# Nanobody design against Cx9C motif-containing protein 4

A loop tyrosine, set between helices, is the landmark of the binding site on this target, the mitochondrial Cx9C motif-containing protein 4 from leotiomyceta. All structures and outcomes here were computed, and none was confirmed by experiment.

Target: MPLKNDIATEQPCHSKACAIQDCLAKNNYSEEKCRSQVDALYDCCNAFYEKNGDDATSVSCPKAHLLRLKMKQRSEERQA

Starting nanobody: EVQLVESGGGLVQAGGSLRLSCVASGIDSHHHFPAWYRQPPGNERDWVATIYKDEPNYADSVKGRFTVSRDNAKNTLYLQMNSLEPEDTATYYCWDVINEIWGQGTLVTVSS

The two are predicted to dock like this:
Amino acid sequence: MPLKNDIATEQPCHSKACAIQDCLAKNNYSEEKCRSQVDALYDCCNAFYEKNGDDATSVSCPKAHLLRLKMKQRSEERQA
Amino acid sequence: EVQLVESGGGLVQAGGSLRLSCVASGIDSHHHFPAWYRQPPGNERDWVATIYKDEPNYADSVKGRFTVSRDNAKNTLYLQMNSLEPEDTATYYCWDVINEIWGQGTLVTVSS
């Protein structure tokens, strides 16, 4: 599914959140196996906040401040 | 700033019931992927139940006995445990995959 359509829907980033649940169910809820799906949600949520401002809300997204902290931590983990 | 706090654990006889609560703070009322895990003494954490948009899923070992639910207005996740067995003895944790955070755990001991 296209990322842009997800951020324009009534439930922004919903499909990315569903993908995380699907991955967890397939992997016996081993969160380490589903980190790429979490990263995809974070990318979608970041685009949502860039378009709509940090005061916007989505049921599928962390608050903008928390999102950016998590993305920074994930970026640092990949470079370590 | 973001915290998950479990409560409701305790000692209960086999066949009894217990209700666990997990209160989220620092997270929007649109809480994302609450789930329950448990860690039996000396063992690894096992998944118990999850709920997403009111659709629950359960591990086979607890189906029909446990019910997960949530109250978005209170940012609270519940686990209703019925027909408890000694094998259900564990520390129960709630977890939020989006924020990658665990609660501190609440101990449930089921005596035979």
């Amino acid at each position: 599914m296209p990322l842009k359509n997800d951020i324009a829907t009534e439930q922004p980033c919903h499909s990315k959140a569903c993908a995380i649940q699907d991955c967890l169910a397939k992997n016996n809820y081993s969160e380490e196996k589903c980190r790429s799906q979490v990263d995809a949600l974070y990318d979608c949520c970041n685009a949502f906040y860039e378009k709509n401002g940090d005061d916007a809300t989505s049921v599928s997204c962390p608050k903008a401040h928390l999102l950016r902290l998590k993305m920074k931590q994930r970026s640092e983990e990949r470079q370590a | 700033e973001v915290q998950l706090v479990e409560s409701g654990g305790g000692l209960v006889q086999a066949g009894g019931s217990l209700r666990l609560s997990c209160v989220a703070s620092g997270i929007d009322s649109h809480h994302h992927f609450p789930a329950w895990y448990r860690q039996p003494p000396g063992n690894e954490r096992d998944w118990v139940a999850t709920i997403y948009k009111d659709e629950p899923n359960y591990a086979d070992s607890v189906k029909g006995r446990f019910t997960v639910s949530r109250d978005n207005a209170k940012n609270t996740l519940y686990l209703q445990m019925n027909s408890l067995e000694p094998e259900d003895t564990a520390t129960y944790y709630c977890w939020d995959v989006i924020n990658e955070i665990w609660g501190q755990g609440t101990l449930v001991t089921v005596s035979s």

Numbering is sequential along each chain and follows no antibody scheme. In the starting model, the binder's framework residues Y37 and W47 met that tyrosine, target Y29. CDR1 lay against target A17, Q21, V59 and S60, while CDR3 reached from I20, L24 and E31 to Y42, P62 and R74.

Each mutant was made from, and compared with, the best design so far, called the template. Swaps always refer to binder residues.

## 1. I27S, F33Y and K53Y

In CDR1, I27 had no lasting contact and F33 rested against target A17 and Q21. In CDR2, K53 grazed target H14. The binder bearing all three swaps was predicted to perform like the template and was not kept.

Y33 hydrogen-bonded to target Q21, Y53 lay against Q11 and V59, and S27 brushed K63. Elsewhere, binder D28 and Y52 gained contacts while V2, T50 and W95 lost some, so gains and losses may have cancelled.

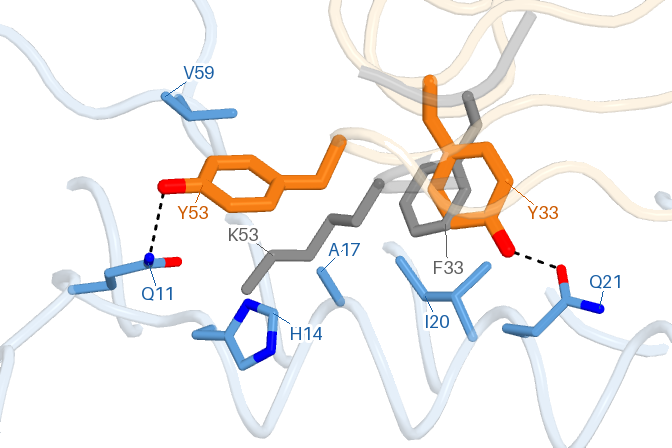
F33Y and K53Y near target Q11, H14, Q21 and V59, with old side chains in gray, new ones in orange and target residues in blue. Dashes in these pictures mark polar contacts in a single prediction; the text counts only contacts that most of the models share.

## 2. T50E

T50, in CDR2, sat against target Y29. With T50E, the predicted affinity stayed where it was, and the template stood.

The glutamate hydrogen-bonded to target Q21 instead, and binder F33 lost its packing there. The new bond probably only made up for the packing given away.

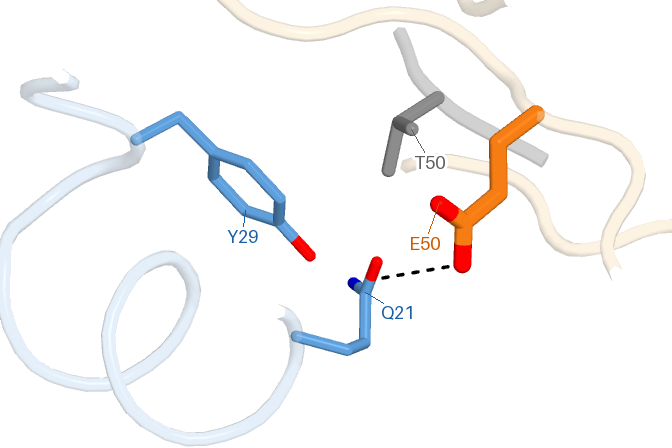
T50E with target Q21 and Y29.

## 3. F33I

The F33 ring lay against target A17 and Q21. The F33I mutant was modelled as on par with the template and was set aside.

Isoleucine met target I20 and Q21, suggesting that a branched aliphatic group could stand in for the ring here.

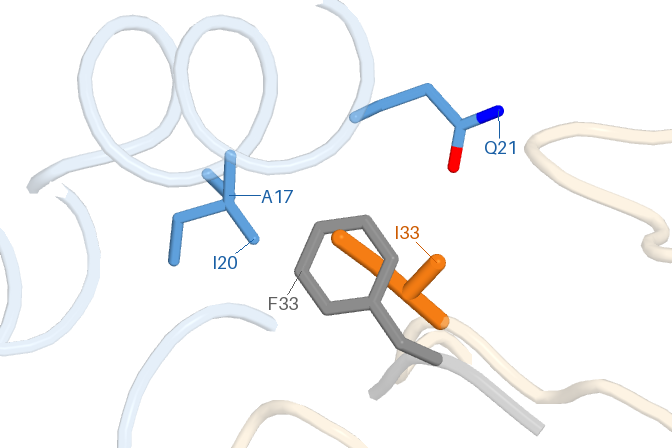
F33I with target A17, I20 and Q21.

## 4. H30I and N57G

H30, in CDR1, leaned on target V59, and N57, in CDR2, just reached Y29. The short version for this pair: likely no change in predicted binding, so neither was kept.

Both new residues lacked persistent contact with the target, which suggests the old contacts contributed little.

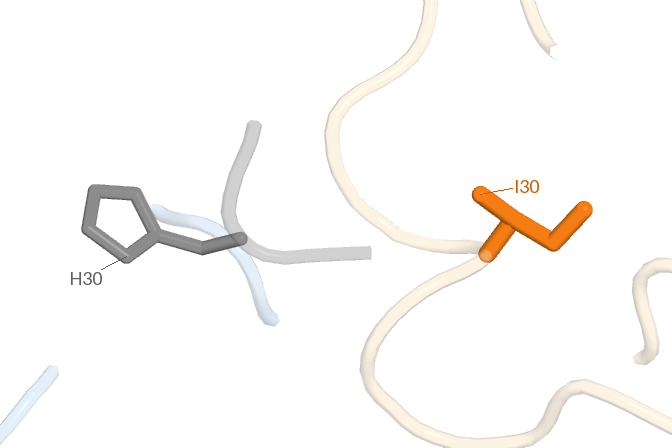
H30I, with the old binder laid onto the new pose and no target residue close enough to draw.

## 5. I98V

I98, in CDR3, nestled against target L41 and P62, and its backbone hydrogen-bonded to Y42. The binder bearing I98V was predicted to match the template, which stayed in place.

Valine preserved all these contacts, so the extra carbon of isoleucine was apparently dispensable.

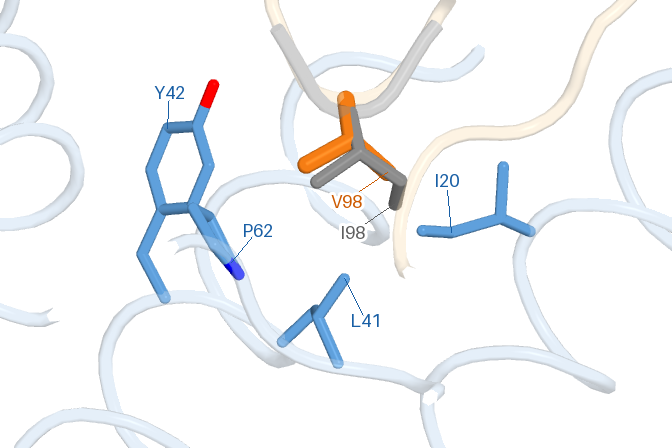
I98V with target I20, L41, Y42 and P62.

## 6. G26R

G26, in CDR1, skimmed target K63 and L66. With G26R, the computed affinity held level, and the swap was dropped.

Arginine found no regular partner, probably because this position lay at the rim of the interface.

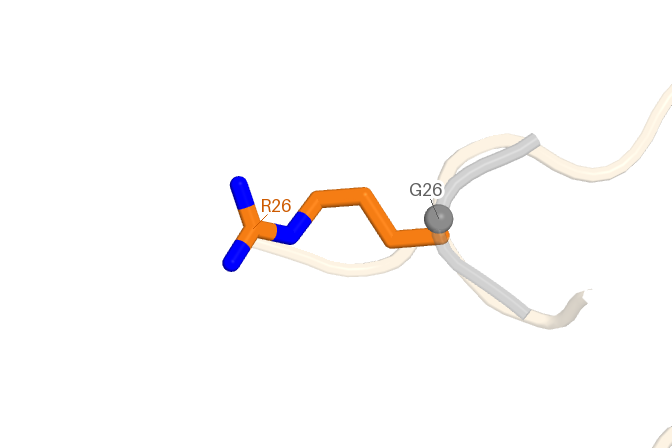
G26R, with no target residue close enough to draw.

## 7. G26Y and F33S

G26 lightly touched target K63 and L66, and F33 covered A17 and Q21. Against the target, this mutant was predicted to perform on par with the template and was not carried forward.

Y26 made no stable contact, and S33 only grazed target Q21. The contacts do not explain why losing the ring was tolerated.

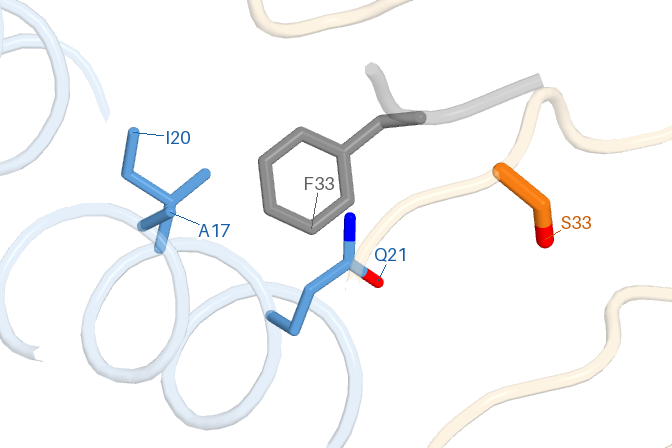
F33S with target A17, I20 and Q21.

## 8. G26Y

Here G26, with its faint contact to target K63 and L66, was swapped alone. The short version for G26Y: likely no change in modelled binding, and no new template.

Tyrosine again stayed clear of the target, and binder W95 lost its packing against target L24. Since G26Y alone was neutral, it was unlikely to have masked a cost of F33S in the previous mutant.

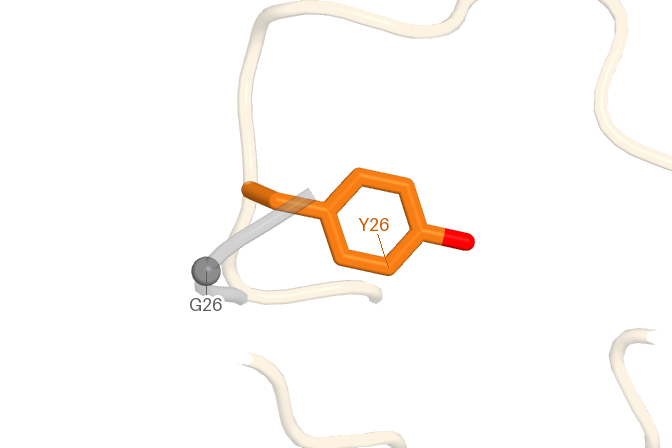
G26Y, with no target residue near enough to show.

## 9. E100Q

E100, in CDR3, formed a salt bridge with target R74. The binder bearing E100Q was predicted to outperform the template and replaced it.

The salt bridge was gone, but glutamine settled against target V38 and its backbone hydrogen-bonded to K70, a bond that binder N99 gave up. Binder I98 also gained contact with target C61. A neutral amide is easier to bury beside valine than a carboxylate, which may have let the loop seat better.

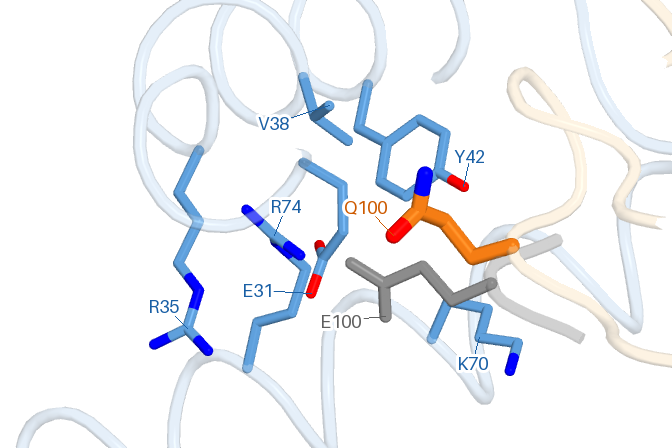
E100Q with target E31, V38, Y42, K70 and R74.

## 10. N99R

N99, in CDR3, rested on target L66. With N99R, the predicted affinity did not move, so asparagine stayed.

Arginine touched target P62 as well as L66 but formed no salt bridge. Placing a positive charge near target K63 may have offset the added packing.

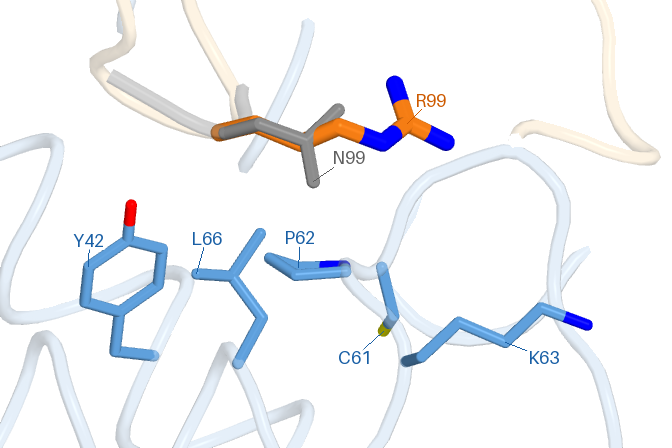
N99R with target Y42, P62, K63 and L66.

## 11. Y52L and I98L

Y52, in CDR2, lay against target Q21. I98 contacted target L41, C61 and P62 and kept its backbone bond to Y42. This mutant was predicted to perform worse than the template and was discarded.

The complex could not be modelled reliably, so no new contacts could be read. The lost ring at 52 or the altered branching at 98 could have been responsible, but neither swap was tested alone.

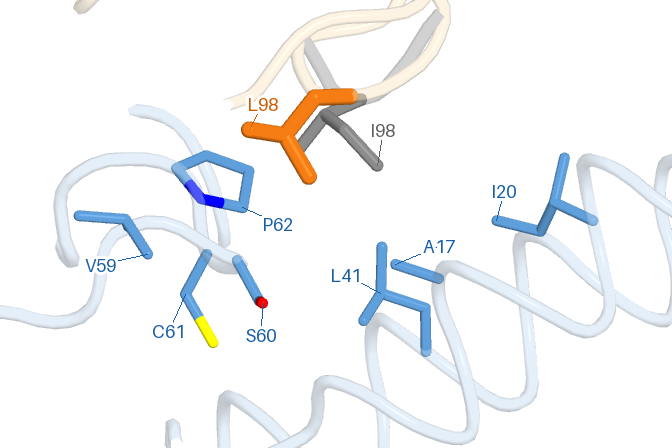
I98L with target I20, L41, S60, C61 and P62.

## 12. Y52F and N57H

Y52 met target Q21, while N57 made only glancing contact with Y29. The short version for this pair: likely better binding by prediction, and the mutant became the template.

F52 spread across target A17, C18 and Q21, whereas H57 merely brushed Q21 and Y29. Binder F33 gained packing with target I20, and binder K53 with H14. Removing the hydroxyl plausibly let the ring sit closer to a largely nonpolar helix face, although a contribution from H57 could not be excluded.

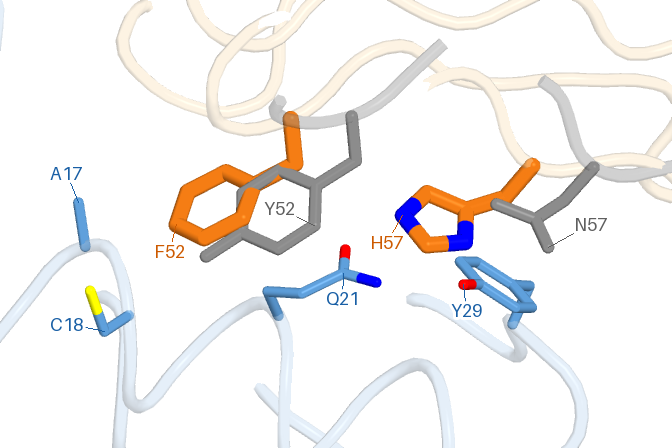
Y52F and N57H with target A17, C18, Q21 and Y29.

## 13. F33Y

In this template, F33 fitted against target I20, Q21 and L24. The binder bearing F33Y was predicted to underperform the template, so phenylalanine remained.

Tyrosine lay against target A17 instead, and binder W95 picked up L24. The same swap had been part of the neutral first mutant, and isoleucine and serine had also been tolerated earlier. The site may have tightened once F52 and H57 were present, leaving no room for the hydroxyl.

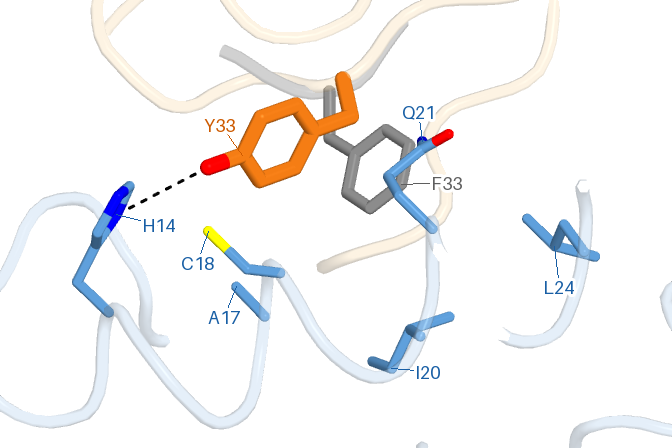
F33Y with target A17, I20, Q21 and L24.

## 14. H32F and K53E

H32, in CDR1, touched target V59, and K53 lay along target H14. With H32F and K53E, the predicted affinity rose, and both were carried forward.

F32 covered target V59 and S60, E53 added a hydrogen bond to H14, and binder V97 gained contact with L24. A nonpolar ring suits valine, and a carboxylate can accept a hydrogen bond from histidine, so either swap or both may have helped.

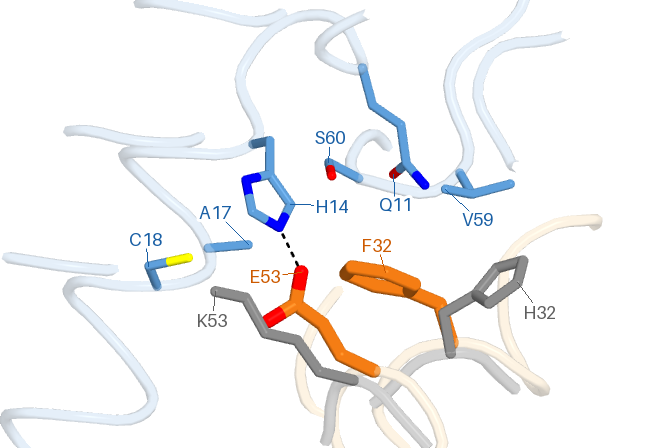
K53E and H32F with target H14, V59 and S60.

## 15. I27Q, D28G and P56L

In CDR1, I27 grazed target K63 and L66, and D28 lay against K63 and formed a salt bridge with it. P56, in CDR2, had no lasting contact. This mutant was predicted to perform better than the template and took its place.

Q27 and G28 only skimmed target K63, L56 stayed off the target, and binder V97 lost L24. The contacts do not explain the gain. Adding a glycine and removing a proline may have relaxed the loops.

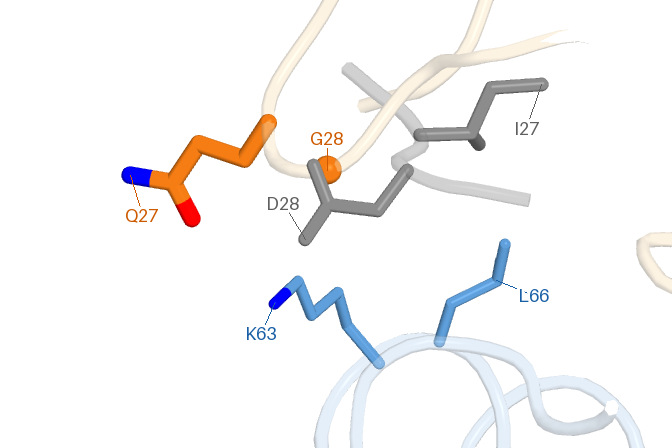
D28G and I27Q with target K63 and L66.

## 16. V97T

V97, in CDR3, now made only slight contact with target I20. The short version for V97T: likely better binding in the model, and the swap was kept.

Threonine lightly touched target I20 and E31. It resembles valine in shape but carries a hydroxyl, which may suit the neighbouring carboxylate, though no hydrogen bond between them was seen.

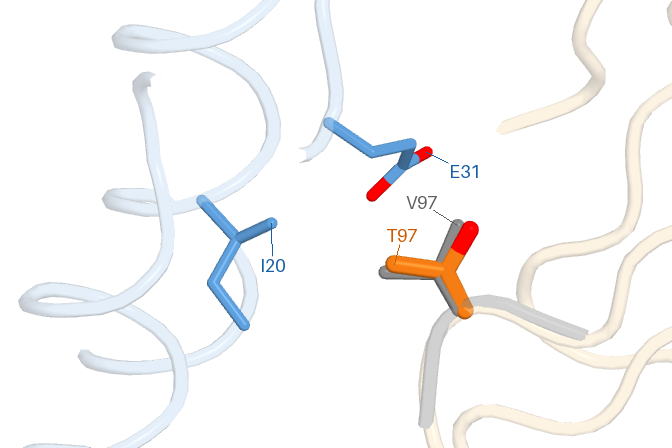
V97T with target I20 and E31.

## The best design and what the target wants

The best design carried I27Q, D28G, H32F, Y52F, K53E, P56L, N57H, V97T and E100Q. It was predicted to bind far better than the starting nanobody, with a confidently modelled interface.

Final nanobody: EVQLVESGGGLVQAGGSLRLSCVASGQGSHHFFPAWYRQPPGNERDWVATIFEDELHYADSVKGRFTVSRDNAKNTLYLQMNSLEPEDTATYYCWDTINQIWGQGTLVTVSS

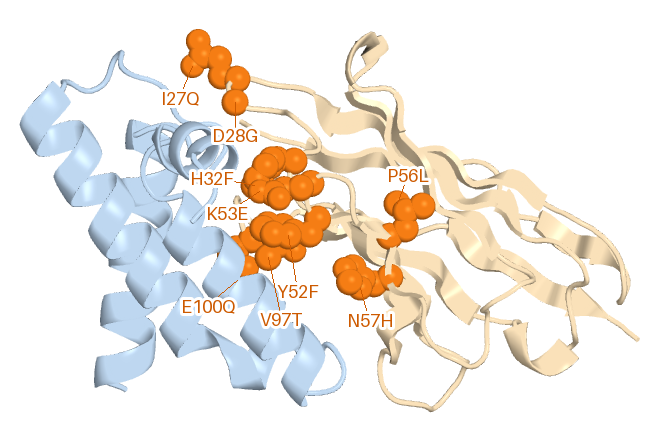
The whole final complex, with the target in pale blue, the binder in pale orange and side chains that differ from the start as orange spheres.

The predictions favored nonpolar rings at binder positions 33 and 52, covering target A17, C18, I20, Q21 and L24. They also favored F32 over target V59 and S60, together with a glutamate at 53 bonding to H14. Of these, F32, F52 and E53 arrived in paired swaps, so their individual shares remained uncertain.

In CDR3, the models favored neutral glutamine at 100 beside target V38 and small, polar threonine at 97. Isoleucine or valine served at 98, where the backbone bonded to target Y42 and the final side chain met S60, C61 and P62. Binder Y37, W47 and T50 held target Y29, while Y37 and W95 hydrogen-bonded to E31; of these, only T50 was varied.

The predictions argued against tyrosine at 33 in the later interface and against leucines at 52 and 98 together. Larger side chains at 26 and 99 brought nothing. The salt bridges to target K63 and R74 did not need protecting, since predicted binding improved in the mutants that lost them.